# A nanobody on the strands of a DUF1934 protein

Let's begin with the surface our binder covers. It belongs to a DUF1934 domain-containing protein from Apilactobacillus and is made mostly of strands, with aromatic and aliphatic side chains in the middle and polar loops at the rim.

Here is the target: MHRSRNQQIKINLSTQIEQNSESNTFEFEVNGSIVEINDALYIRYNENNNASVPVTIKIPRNSEAIQLTRKAAGTHTKLFFNQGQVIPTKYLTPYGKIDIKVFTSHLEFKDESEKGSLSIDYIISDHHDILGRYKIRLQFAV

And here is the starting nanobody: DVQLVESGGGLVQPGGSLRLSCAASESISLFYIMAWYRQGPGEQRELVAVISFLGYTNYADSVKGRFTISRDNAKNMVYLLMSNLRPEDTAVYYCNRRGSDPWGQGTQVTVSS

Co-folded model of the target and the binder:
């Protein structure tokens, strides 16, 4: 499937975070876009009502990792997901880089002509401990 | 031990605004959900707002549209902007990692009618 121009989409995003024996679910409904550039799909949206917090999800057509980039005031988050893989990641802070590992236990992307979905289950850990378990469920429609 | 120091409380009239701050004495894990709680006189401590490391937020129904939680990972700070305050918002406000046991002293917010 080829999307040569930005196509406007409605996004329903749910994320679940499990930490300290607590489960928290966050849900958002936003407008965004989807476009194919070269051999990757790009889903783009802004999170906030009061400030632009751009998020880009790059979904390569090949077996390369899915990339999530989120830019908020003073921070820049970049995460990489590939099914069944542990990907070492450096998380940037003003005080230096933090070494983490991102393990993706479930990854599924479906793109149909009028709708699609992205499911990512992942675990962030440092050298010794699991820092959290995360589930992303993104649904989009034209 | 991680110490979380709340500040910014005070006496305010109904309809007023306050900004609460939460500073950690040690590194806050950037990947934890941070939360604000409050405890009114004779009441149990209740969750007010949460913010994830990716900036996702949730609020108690009683404060939706009036309170905004934010975090500044560069400064190791968490904030609660409280607007259109009501007498029922009177409480000691606490900042903590979601599900963690150690609690700070809190900061008193009093909304006088």

Numbering runs sequentially along each chain, without an antibody scheme. The structures are computed, so every effect on binding is a prediction rather than a measurement. Each design is made from, and compared with, the best one so far, which I'll call the template.

## CDR1 and CDR2 over the strands

We start with S29->F and I33->R. Against the target, this form is predicted to perform far worse than the template. Binder S29 has no steady contact, but I33 rests against target I17, N24 and F26, and its backbone hydrogen-bonds to Q19. After the edits, the binder cannot be placed reliably. A long, charged arginine may suit that largely nonpolar site poorly.

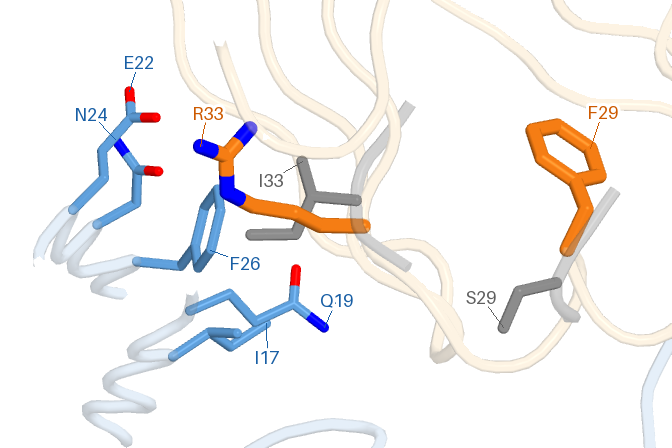
Binder I33->R and S29->F near target I17, Q19 and F26, with old side chains in gray, new ones in orange and target residues in blue. Throughout, dashed lines are the polar contacts of just the one model drawn; the description keeps to bonds found in a majority of the models.

Next come S52->D and G99->L, and the modeled complex suggests much looser binding. Binder S52 lies against target F26, while G99 only brushes N20 and E22. The new binder's position is uncertain. A charge beside an aromatic ring, or bulk in place of glycine, could be responsible.

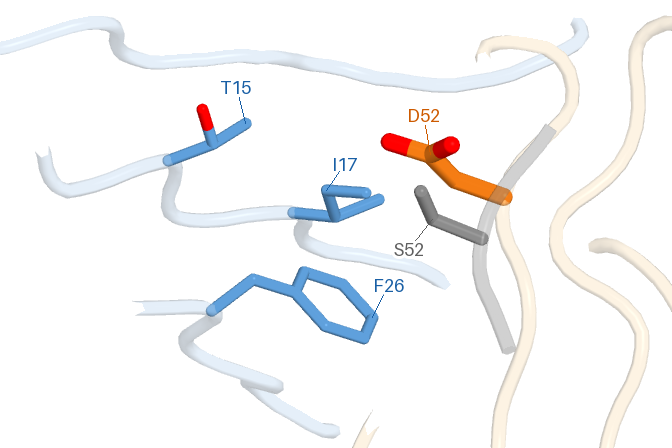
Binder S52->D beside target T15, I17 and F26.

Now we make Y56->V and T57->L. The predicted outcome is a steep decline. Binder Y56 spans target L13, T15, F26 and F28, whereas T57 just grazes F26. No dependable arrangement emerges, and I suspect valine is too short to cover what the ring covers.

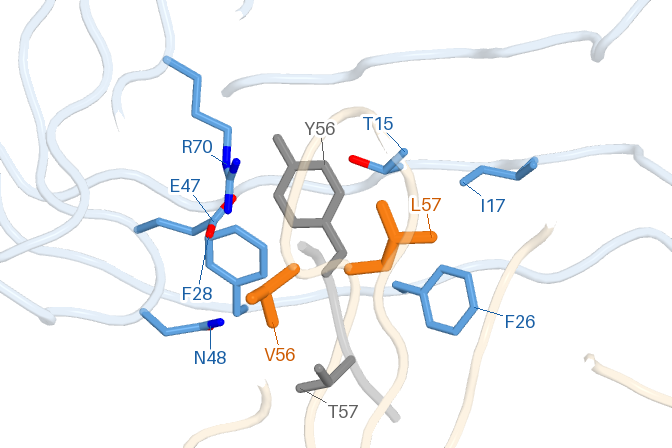
Binder Y56->V and T57->L near target T15, F26 and F28.

## The polar rim and the hydrophobic patch

The form with G55->E and R98->Y is predicted to perform on a par with the template, which we keep. Binder position 55 loses its faint contact with target R70. Y98 gives up arginine's salt bridge to target E22 and hydrogen bond to N24, but still leans on E22 and bonds to N20 through its backbone. The salt bridge looks dispensable, though shifting contacts elsewhere may compensate.

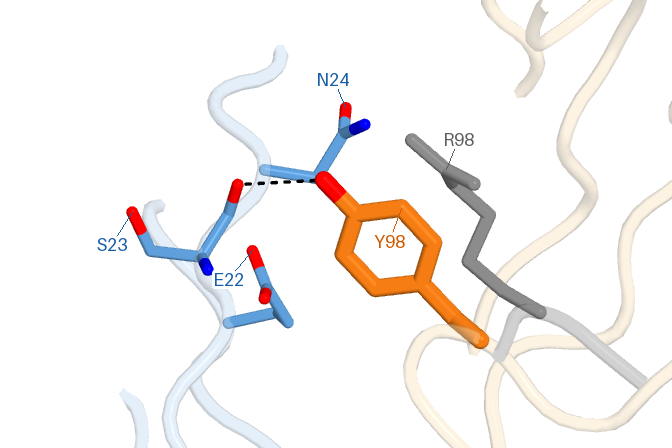
Binder R98->Y beside target E22, S23 and N24.

With Y32->R and F53->S, modeling suggests looser binding. In the template, binder Y32 meets target Q19, and F53 meets I124 and Y134. With both rings gone, the binder's placement is doubtful, perhaps because it covers less surface.

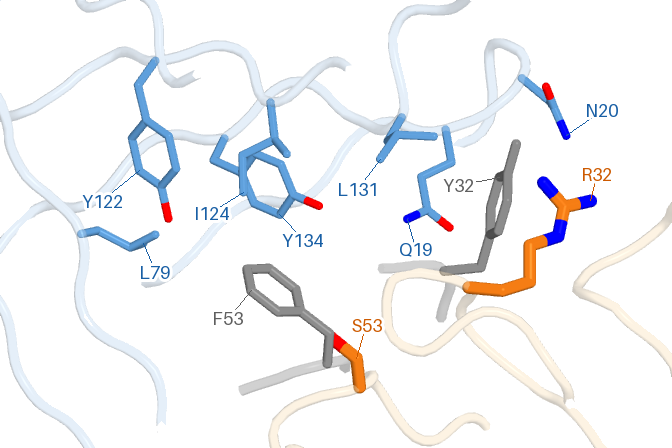
Binder F53->S and Y32->R near target Q19, I124 and Y134.

We try F31->V with G55->R, and the expected result is a large decline. Binder F31 sits in a hydrophobic patch of target Y91, I98, I100, I124 and L131, with backbone hydrogen bonds to Q19 and Y134. The edited complex is too uncertain to read. Valine probably underfills the patch, and the new arginine might also repel target R70.

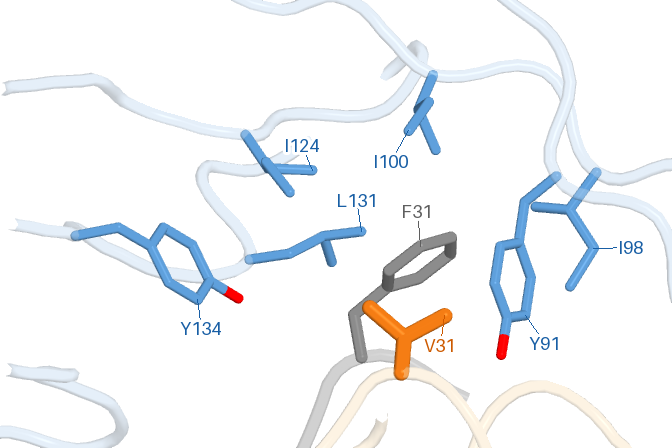
Binder F31->V among target Y91, I98, I100, I124 and L131.

The I33->R and S100->A form is predicted to do far worse than the template. Binder S100 has no steady contact to lose, and again there is no trustworthy placement. Arginine at 33 has now fared badly with two different partners, which points to a poor fit by target I17 and F26.

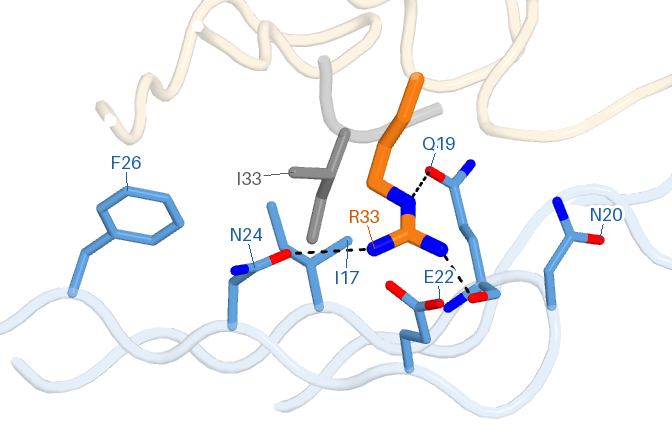
Binder I33->R near target I17, Q19, N24 and F26.

For N58->D with R98->H, the model suggests essentially unchanged binding, so the template stays. Binder D58 still touches target F26 but loses the hydrogen bond to the backbone of T25, as aspartate lacks asparagine's donor group. Of arginine's contacts, H98 keeps only the hydrogen bond to target N24. These polar links seem to be forgiving.

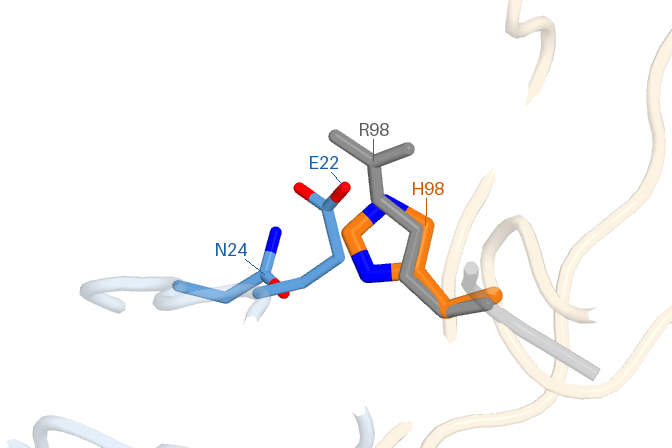
Binder R98->H beside target E22 and N24.

## Around the target's Y91 and R70

Take L30->W with F31->Q. The computed outcome is a sharp decline. Binder L30 normally sits against target Y91, next to F31, and the edited binder finds no convincing position. Glutamine brings a polar amide to a greasy patch, though tryptophan's bulk could also interfere.

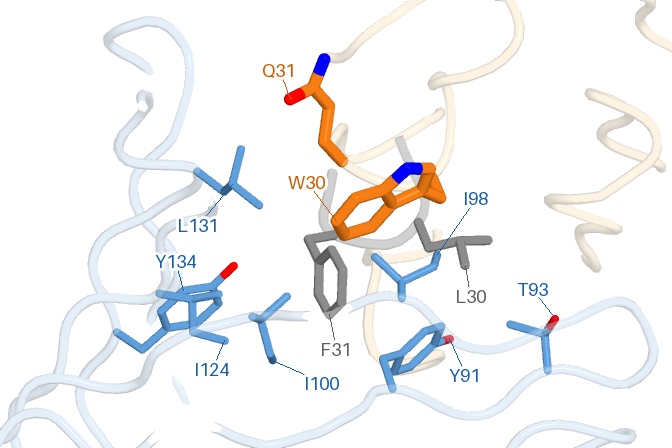
Binder F31->Q and L30->W near target Y91, I98 and L131.

The L30->F and Y32->V form is predicted to fall far below the template. These binder positions face target Y91 and Q19 respectively, and we get no reliable view of their new contacts. Position 30 may lack room for a ring, or position 32 may need one.

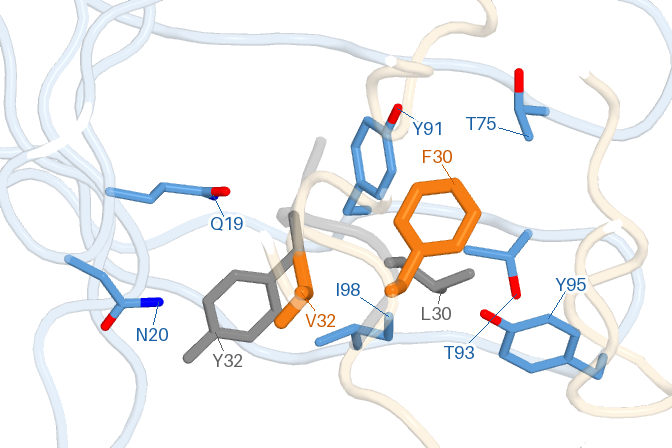
Binder L30->F and Y32->V near target Q19, Y91 and I98.

The modeled complex suggests that Y32->W with L54->W tightens binding, and this becomes our template. Binder W54 keeps leucine's contact and backbone hydrogen bond with target R70, reaches L79, and adds a hydrogen bond to Y91. W32 only skims target Q19, and binder F31 loses its bond to Y134. The new contacts favor position 54 as the explanation, but the edits are not tested apart.

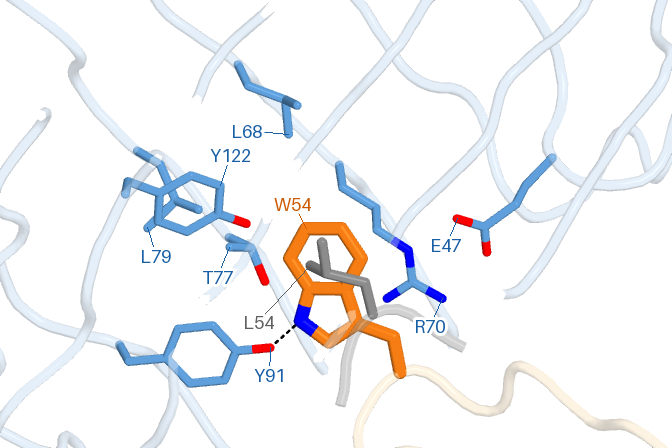
Binder L54->W among target R70, L79 and Y91.

Next we introduce S52->A and G99->N, and predicted binding declines. Binder A52 touches target F26 just as serine does, while N99 loses glycine's slight contact with N20 and E22. The contacts say little about why.

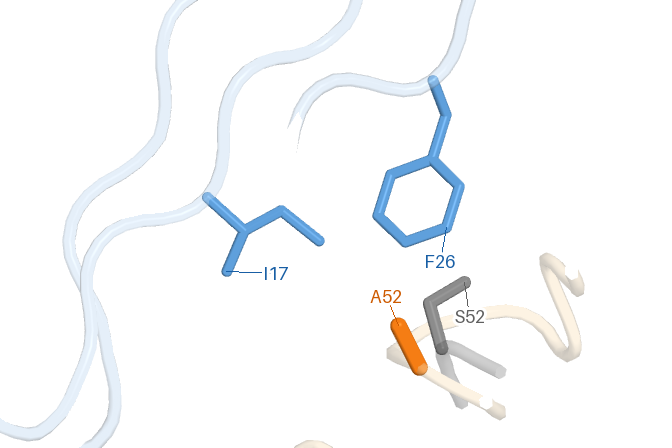
Binder S52->A beside target I17 and F26.

Against the target, the I33->L and W54->E form is predicted to outperform the template, and replaces it. Binder L33 keeps its contacts with target I17 and N24 and its backbone bond to Q19, and now also presses against Q19 and F26. E54 gives up tryptophan's close fit with target R70 and L79 but retains the hydrogen bonds to R70 and Y91. I infer that hydrogen bonding matters more than bulk here. No salt bridge to R70 appears.

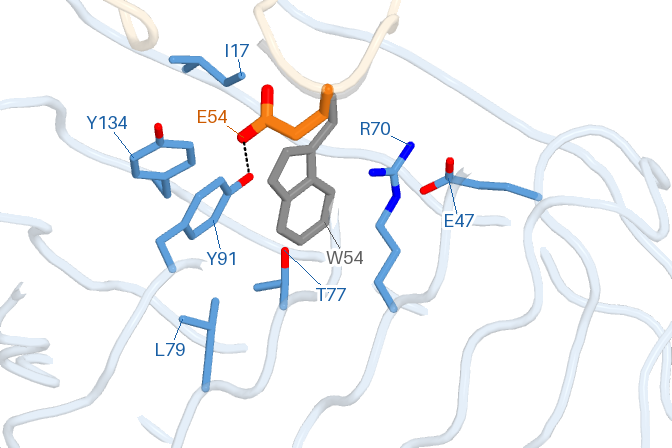
Binder W54->E near target R70, Y91 and Y134.

## Along the target's Q19 to N24

With S29->F and L33->V, the model suggests tighter binding, and we carry both forward. Binder F29, like serine, makes no steady contact. V33 keeps its contact and backbone bond with target Q19 but lets go of I17, N24 and F26. Elsewhere, binder S52 regains target F26 and R97 reaches N20. The edited residues' contacts don't explain the gain, but F29 is evidently tolerated, which further implicates arginine in our first design.

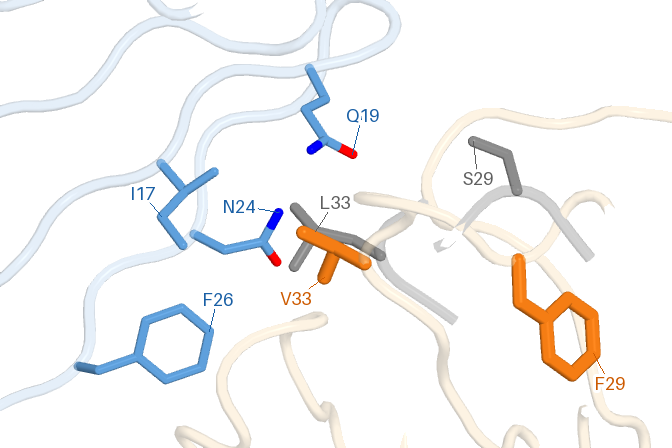
Binder L33->V and S29->F near target I17, Q19, N24 and F26.

Now consider T57->S and G99->S. The predicted outcome is a decline. Binder position 57 grazes target F26 either way. In this template, G99 makes a backbone hydrogen bond to target N20. S99 loses it and only brushes E22, and binder R97 and R98 lose N20 too. Glycine may permit a backbone shape that holds CDR3 against this loop.

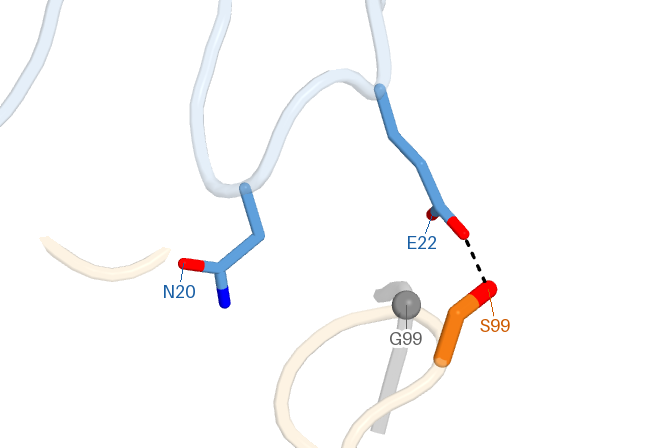
Binder G99->S beside target N20 and E22.

The E54->P and R98->T form is predicted to perform far worse than the template. Binder E54 has a backbone hydrogen bond to target R70 and, in this template, a hydrogen bond to Y134. Proline, with no backbone NH, loses both and merely rests on R70. T98 retains only the bond to target N24. Since H98 does likewise without an evident cost, proline is the likelier cause.

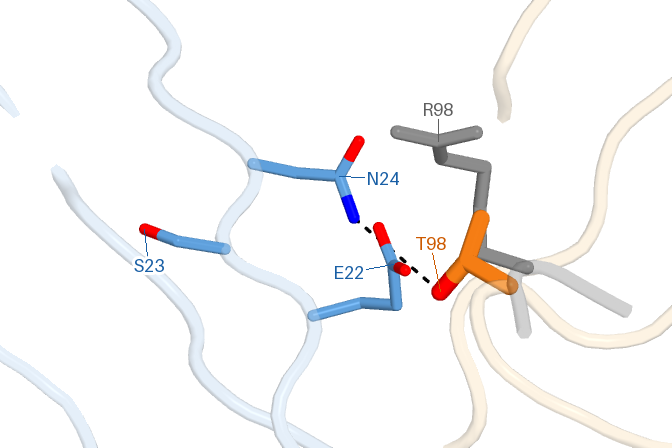
Binder R98->T beside target E22, S23 and N24.

## The interface as a whole

The best design overall carries S29->F, Y32->W, I33->V and L54->E. It is predicted to bind far better than the starting nanobody, with a confidently modeled interface.

Here is its sequence: DVQLVESGGGLVQPGGSLRLSCAASESIFLFWVMAWYRQGPGEQRELVAVISFEGYTNYADSVKGRFTISRDNAKNMVYLLMSNLRPEDTAVYYCNRRGSDPWGQGTQVTVSS

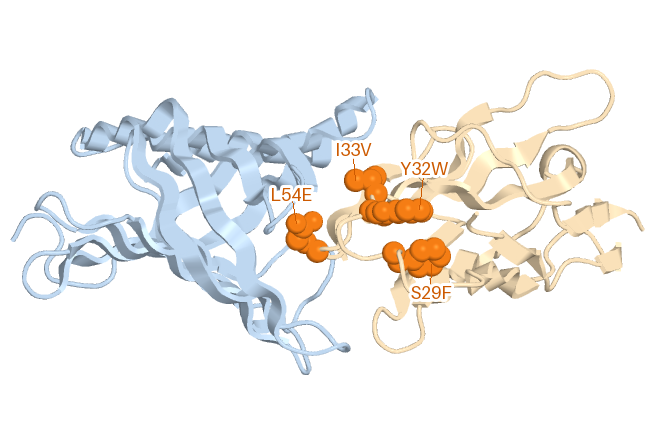
The final complex, with the target in pale blue, the binder in pale orange and side chains that differ from the start as orange spheres.

So what does this target want? Edits come in pairs, so each preference is an inference. The predictions favor aromatic rings at binder 31 and 53, against target Y91, and at 56, across F26 and F28. They favor leucine at 30, an aromatic at 32, and a modest aliphatic residue at 33, whose backbone bonds to target Q19. Position 54 does best with a backbone free to bond to target R70 and a side chain that can hydrogen-bond to a nearby tyrosine. Serine at 52 and glycine at 99 are best kept, while 98 accepts some variety.

The predictions argue against arginine at 33, proline at 54, any side chain at 99, and trading the interface's rings for small or polar residues.